# Nanobody substitutions against a bacterial CBS domain protein

The starting design was a 114-residue nanobody that could not be placed reliably on its target, a bacterial CBS domain-containing protein.

Target: MNVKVHELMAASVVTTQPHVTVEHVRGILERNKIGAIPVVDTDGHPVGIVSATDLVADLKAGSPISSVMTEKVYTVPKYEDVSIAARVMRNHKIHRVVVTHEQQVVGILSAFDLLKLVEGHRFVAKNAPTGSKRRGGKRQ

Starting nanobody: QVQLVESGGGLVQAEGSLRLSCLVSGDTFDDNEFGWYRQAPGKQREFVARIGISGNNIYADSVRGRFTISKDNSKKTLYLQMGSLQPEDTAVYYCRLQLEGGYWGQGTQVTVSS

In silico complex, binder last:
Amino acid sequence: MNVKVHELMAASVVTTQPHVTVEHVRGILERNKIGAIPVVDTDGHPVGIVSATDLVADLKAGSPISSVMTEKVYTVPKYEDVSIAARVMRNHKIHRVVVTHEQQVVGILSAFDLLKLVEGHRFVAKNAPTGSKRRGGKRQ
Amino acid sequence: QVQLVESGGGLVQAEGSLRLSCLVSGDTFDDNEFGWYRQAPGKQREFVARIGISGNNIYADSVRGRFTISKDNSKKTLYLQMGSLQPEDTAVYYCRLQLEGGYWGQGTQVTVSS
């Protein structure tokens, strides 16, 4: 069974633009209770990403977000397998990917969102203890 | 694990030059963006220069034409060549890995005397 990126990502997307100030973006992140925001051009194409962590330093409040954003944006299409998004995150040591549809930003998928894939699963130990008695029920 | 270590700061007379270096440890240097920022006493940290993925360097208006950012992939070192220095350039200069959740260096002091 293939879980697709759009099935795990946040239902709404909040974006910003390169000229918006650091102060305003901090406010957007806080008000929307989100950890990162894609930066888009006037056509909705991703041109950067900013996380709350990027804004921790005592940055000049009036600076445009383009001065602090990460321009190397890793994207995945919304119908892509979640495993691809997970691999991109691991390979590039990032915690979020920008989700696109027809080159427009439609969301963000985070490593935290991926935890939904393991909720409710029982994991079978690789080296199960010897001599243990089974109490009934199934193990995974 | 990524570490960034700045060096090359010091005291210089107005109109002088300095070259800052930032040695980057780890295996993420070649494919990432890096930048320089500065923070004067009592002021907020501000952008100075960034070396972009597409080869375009970006500079704050206050340093355009005077500062040049570059990198040497073989030495895993980011540089900031600073010319025509003025007292207003006095600050602690920081290098930064510009990756989501990226790292800052510890900073190097630059002091420009009149």

Structures and changes in binding were all computed, and none was checked by experiment. Residues are numbered sequentially along each chain, without an antibody numbering scheme. Each variant was built on and compared with the baseline, the best design up to that point.

## E33L+R50Q+G52Y

E33L in CDR1, with R50Q+G52Y in CDR2, was predicted to be harmful. The substitutions removed two charges and put an aromatic ring in place of a glycine. Neither design had a dependable pose, so contacts could not explain the result.

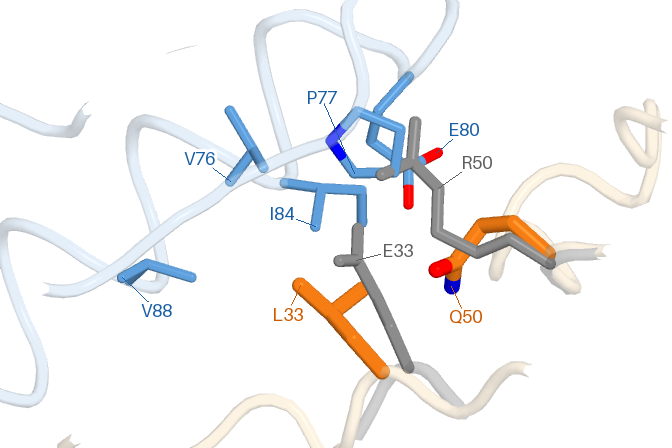
E33L and R50Q near target E80, I84 and V88, with the old binder superposed on the new pose, old side chains gray, new ones orange and target residues blue. Here and below, any dashes link polar atoms that lie close in one sampled model; the text follows the consensus of the predictions, so the two can differ.

## T28I+R96F+L99Q

The calculation disfavored T28I+R96F+L99Q, which made CDR1 more hydrophobic and took a positive charge from CDR3. The nanobody's position remained uncertain, leaving no contacts to interpret.

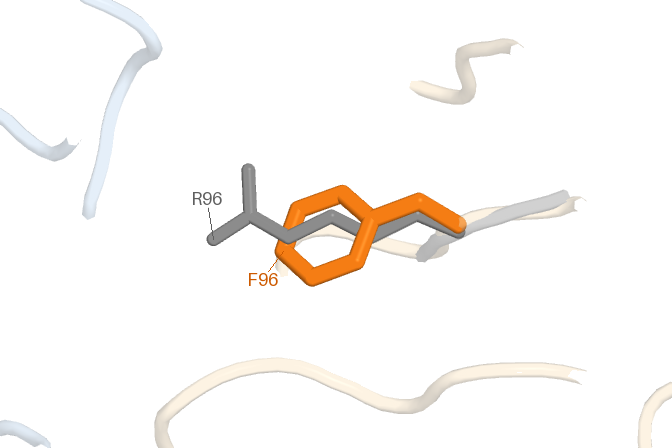
R96F, with the old binder superposed on the new pose and no target residue near enough to draw.

## E100D

E100D in CDR3 raised predicted affinity and became the baseline. A defined pose emerged, in which D100 lay against target H95, hydrogen-bonded to its backbone and formed a salt bridge with target R96. Aspartate carries the same charge as glutamate on a shorter, less flexible side chain, which may have suited this closely spaced set of partners.

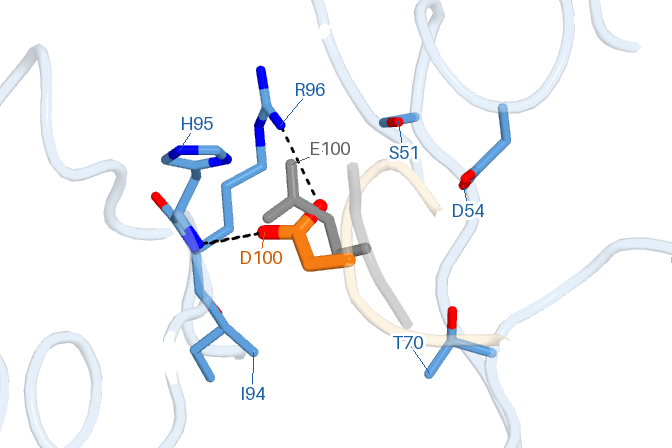
E100D with target I94, H95 and R96.

## R50H+I53L+G102D

R50H+I53L+G102D was predicted to bind far worse, and the pose became unreliable. In the baseline, binder R50 had paired with target E71 and hydrogen-bonded to the backbone of target S66 and M69. Binder I53 had rested against target K72, and the backbone of G102 had bonded to target D54. Histidine lacks arginine's reach, and D102 would put one acid beside another, so either could have contributed.

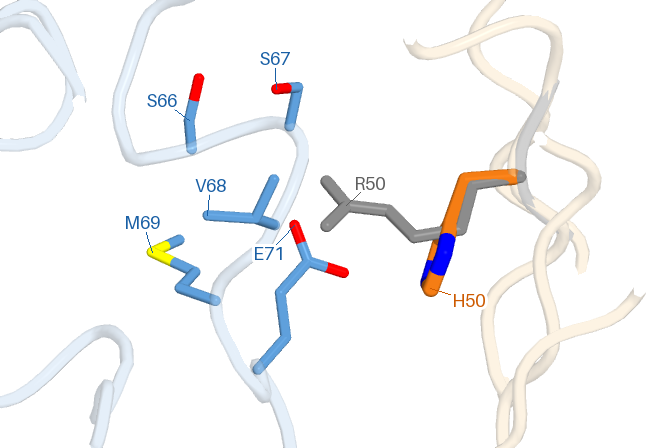
R50H superposed on the baseline pose, near target S66, M69 and E71.

## G52S+I53Y+I58K

The calculation favored G52S+I53Y+I58K in CDR2, and all three were carried forward. S52 hydrogen-bonded to target E71, where glycine had made no lasting contact, and K58 turned a glancing contact with that glutamate into a salt bridge. Y53 lay against target K72, as isoleucine had. In the framework, W104 gained contact with target L59, while E46 lost its salt bridge to target K60. Better pairing of E71 was a plausible source of the gain, though no substitution was tested alone.

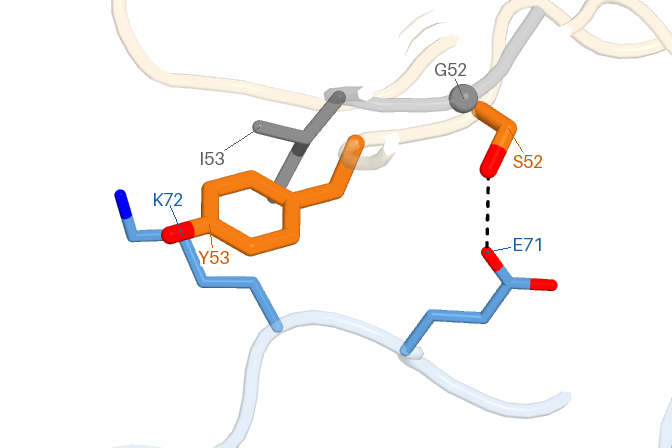
I53Y and G52S beside target E71 and K72.

## T28E+R96P+G101A

Predicted affinity fell sharply with T28E+R96P+G101A, and no clear pose remained. Binder T28 had touched target K93, and G101 had grazed target S51, T53 and D54. Binder R96 had formed a salt bridge with target D54 and a hydrogen bond to the backbone of target V68. Proline can do neither and also constrains the backbone, making it the likeliest cause among the three.

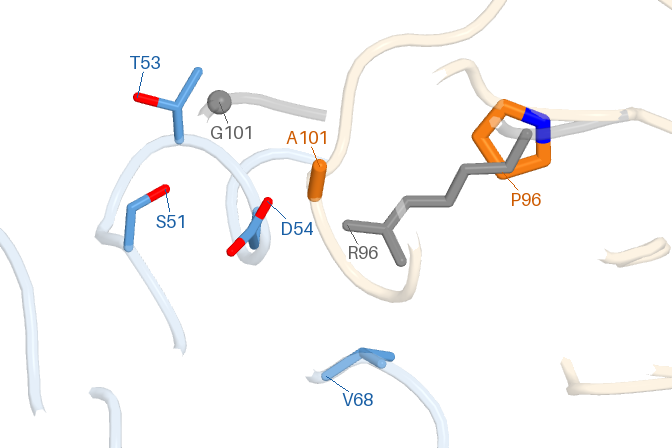
G101A and R96P superposed on the baseline pose, near target S51, T53, D54 and V68.

## Y53H

Y53H was predicted to be harmless but no improvement, so tyrosine stayed. Histidine kept the contact with target K72 and added one with target E71. Either ring could apparently provide a surface for the lysine's long side chain.

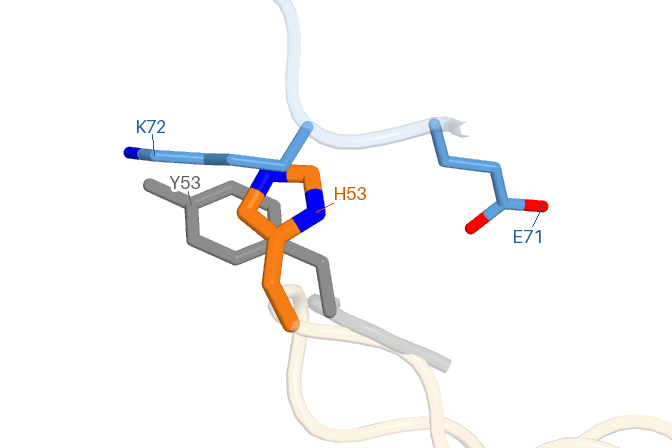
Y53H beside target E71 and K72.

## R50N

R50N alone was strongly disfavored by the calculation, and the nanobody could no longer be placed with confidence. Arginine had linked the carboxylate of target E71 with the backbone of target S66 and M69. Asparagine can donate hydrogen bonds but is short and neutral. Together with the earlier histidine variant, this suggested that the site needed length and positive charge.

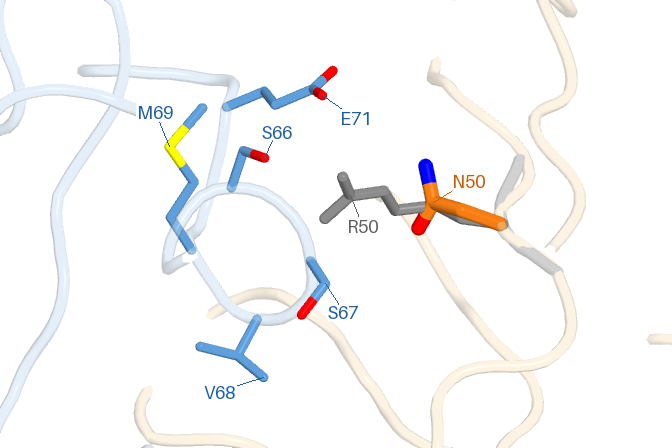
R50N superposed on the baseline pose, near target S66, M69 and E71.

## G101Y

G101Y in CDR3 was predicted to bind worse. Where glycine had only brushed the target, tyrosine lay against target H95 and hydrogen-bonded to it, while its backbone bonded to target T53. The backbone of binder D100 also gained a bond to target S51. These added contacts did not explain the decline; the loop may have depended on glycine's conformational freedom.

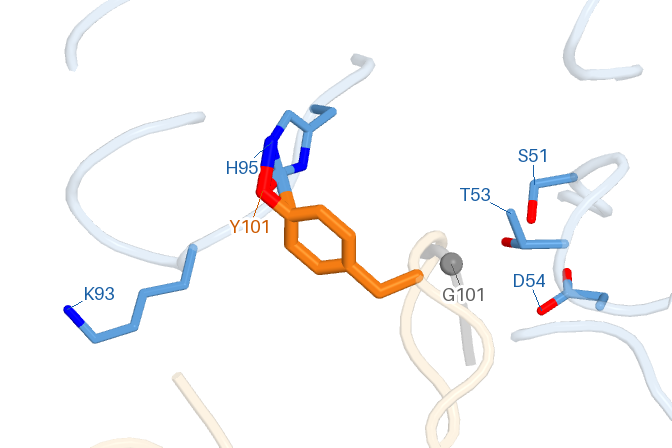
G101Y with target S51, T53, D54 and H95.

## G102E

G102E was predicted to be very harmful, and it left the pose unresolved. Glycine had sat at the edge of contact with target D54. A carboxylate here would probably be repelled, an inference that also fitted the earlier variant containing G102D.

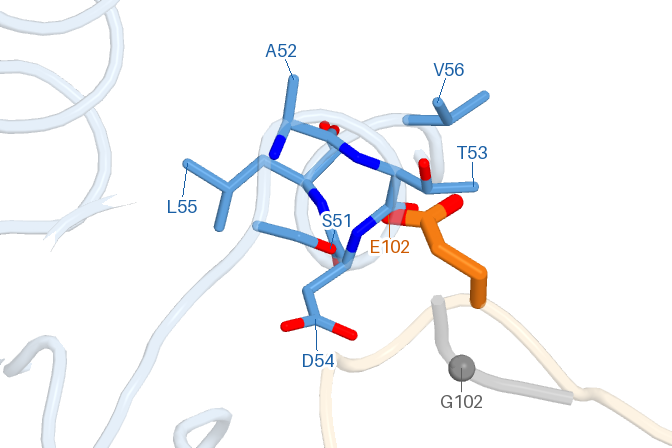
G102E superposed on the baseline pose, near target T53, D54 and L55.

## G102S

Predicted affinity was higher with G102S, which entered the baseline. Serine hydrogen-bonded to target D54 through both backbone and side chain. A small neutral donor apparently suited the carboxylate as the acids had not. Elsewhere, binder Q39 gained a bond to target D58 and binder R96 settled against target V68, while R50 lost its bond to the target's M69 backbone.

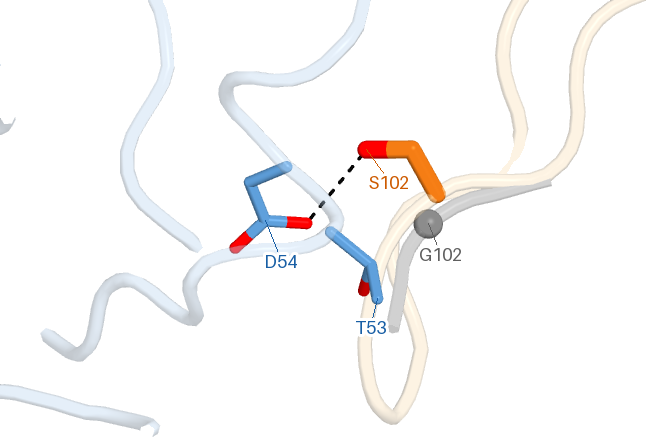
G102S beside target T53 and D54.

## E33D+R96Q+L99M

E33D+R96Q+L99M lowered predicted affinity greatly and gave no trustworthy pose. Binder E33 had bonded to the backbone of target E71 and K72, and L99 had only skimmed target H92, K93 and I94. Glutamine at binder position 96 could not reproduce the salt bridge with target D54, a likely cost, although the other substitutions could not be excluded.

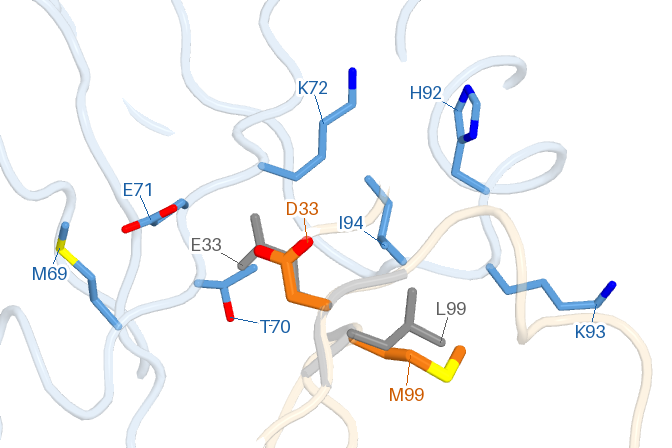
E33D and L99M superposed on the baseline pose, near target E71, K72, K93 and I94.

## E33G+Y53S+L99F

E33G+Y53S+L99F was heavily disfavored by the calculation. G33 gave up glutamate's bonds to the backbone of target E71 and K72, and S53 scarcely reached the lysine. Framework contacts from Q44 to target D58 and from W104 to target L59 also disappeared. F99 did lie against target K93 and I94, but evidently could not offset the losses.

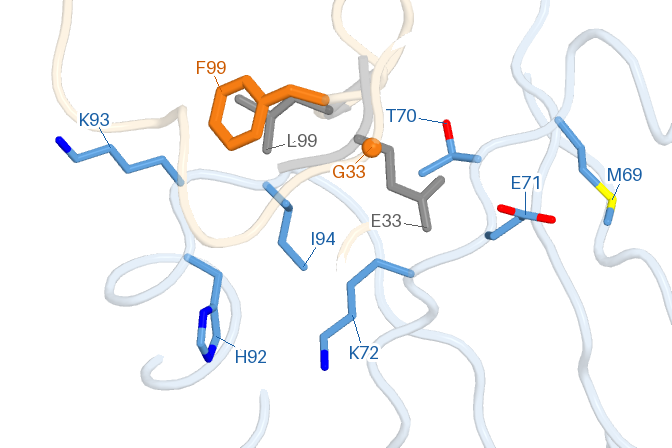
E33G and L99F with target E71, K72, K93 and I94.

## E33D+F34V+N56R

E33D+F34V+N56R was predicted to be helpful and became the baseline. D33 preserved the bonds to the backbone of target E71 and K72, while V34 and R56, like their predecessors, made no persistent contact. The backbone of binder D31 gained a bond to target K72, and Y53 reached target E71. The credit could not be assigned, but aspartate was tolerated here, pointing to R96Q or L99M in the earlier E33D variant.

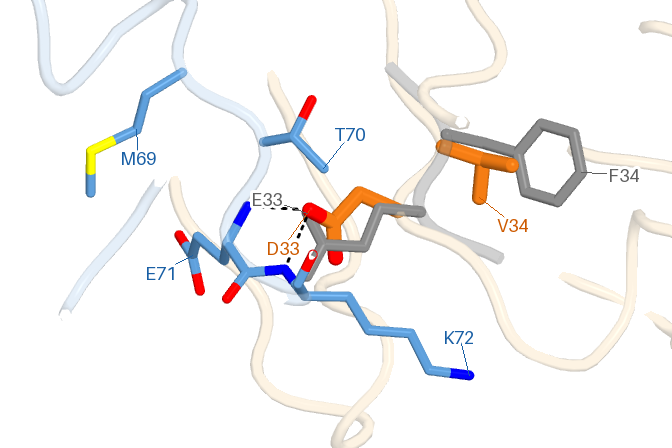
E33D and F34V near target T70, E71 and K72.

## D33Y+R96L+D100N

Much weaker binding was predicted for D33Y+R96L+D100N, which had no settled pose. It removed charge from three of the binder's anchors: D33 at the backbone of target E71 and K72, R96 at target D54, and D100 at target H95 and the target's own R96. Their separate costs could not be distinguished.

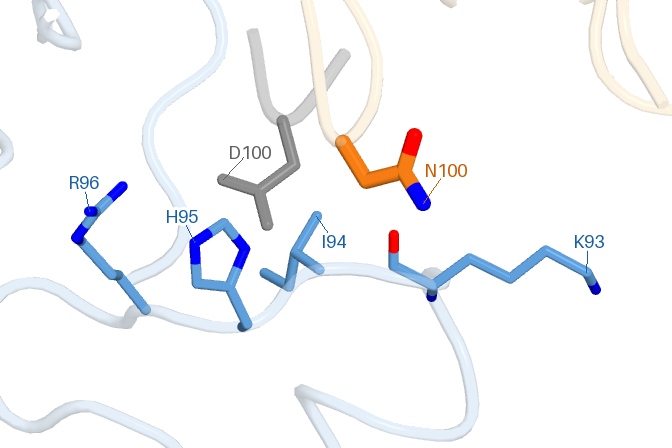
D100N superposed on the baseline pose, near target I94, H95 and R96.

## N32R+S54D+L99S

N32R+S54D+L99S was predicted to bind better and was retained. Asparagine had only grazed target K72, whereas the longer R32 hydrogen-bonded to the backbone of target H92. The binder's new D54 made no stable contact, and S99 gave up leucine's contact with target I94. Binder S52 recovered its bond to target E71, while binder D27 and D31 lost links to target K93 and K72, respectively. Arginine's reach may have helped, and a hydrophobic residue at 99 appeared dispensable.

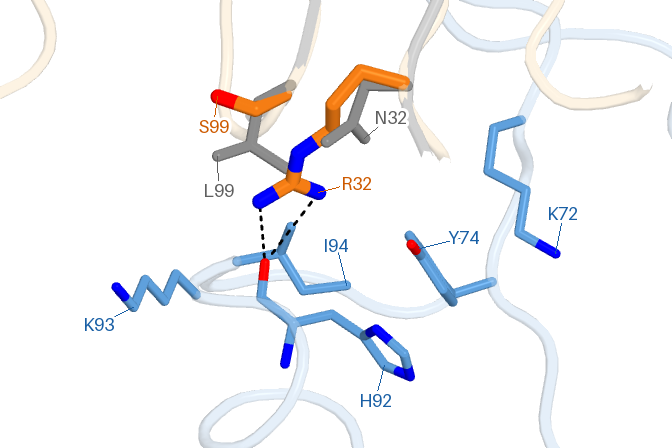
L99S and N32R with target K72, H92 and I94.

## D33N+R96T+G101T

The calculation strongly disfavored D33N+R96T+G101T. N33 bonded to the side chain of target E71, relieving a close approach of like charges but abandoning aspartate's bonds to the target backbone. T96 lost arginine's contacts with target D54 and V68. Framework contacts shifted too, with Y37 releasing target S67 and Q44 losing bonds to target D58 and L59. New bonds from T101 to target T53 and from Q98 to target D54 apparently did not compensate.

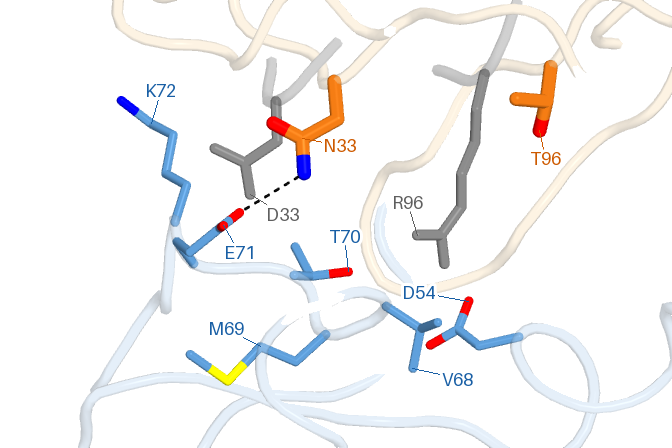
D33N and R96T with target D54, V68, E71 and K72.

## D33H+D100Q+S102K

D33H+D100Q+S102K was predicted to be severely harmful, and its placement was uncertain. It replaced the binder's aspartates facing the backbone of target E71, K72 and H95, along with the serine bonded to target D54. Lysine might have complemented that acid, but any benefit was hidden by the other changes or by its own bulk.

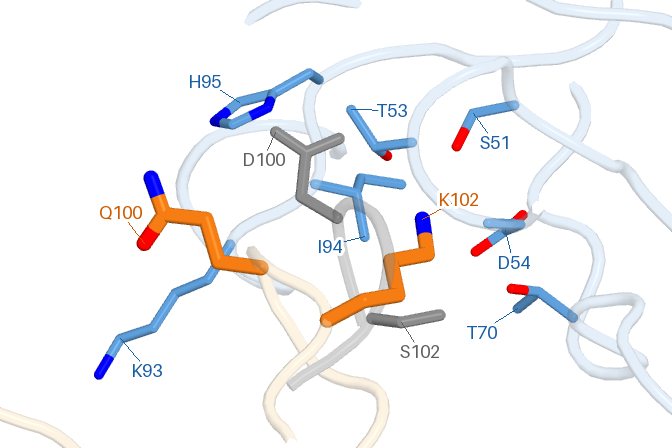
D100Q and S102K superposed on the baseline pose, near target D54, I94 and H95.

## What the target wants from a binder

The best design was the baseline established by N32R+S54D+L99S. It had a confidently modelled interface and was predicted to bind far better than the start.

Final nanobody: QVQLVESGGGLVQAEGSLRLSCLVSGDTFDDRDVGWYRQAPGKQREFVARISYDGRNKYADSVRGRFTISKDNSKKTLYLQMGSLQPEDTAVYYCRLQSDGSYWGQGTQVTVSS

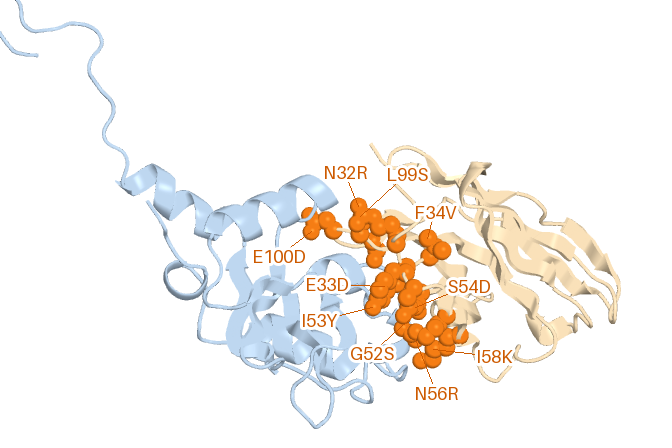
The final complex, with the target pale blue, the binder pale orange and side chains that differ from the start as orange spheres.

The predictions favored a largely polar interface, with long, positive side chains spanning target acids and exposed backbone. Binder R50 joined target E71 to the backbone of S66 and S67, while binder R96 joined target D54 to the backbone of V68. Every variant replacing either arginine fared worse, although only R50 was tested alone. Target E71 also accepted a hydrogen bond from binder S52 and, in the final model, a salt bridge from binder R56.

Short acids were favored where the binder faced target backbone: D100 at H95 and, with less direct evidence, D33 at E71 and K72. So were a small neutral donor at binder position 102 and a ring at 53, while R32 reached target H92. Binder Q98 bonded along target V68 to T70. The framework contributed as well, with Y37 and F47 at target S67, and Q39, Q44, R45 and W104 along target A57 to A61.

The predictions argued against shortening or neutralizing the anchoring arginines, placing an acid at binder position 102, and stripping the side chains from 33 and 53 together. They also favored keeping glycine at 101, where tyrosine made more contacts yet lowered predicted affinity.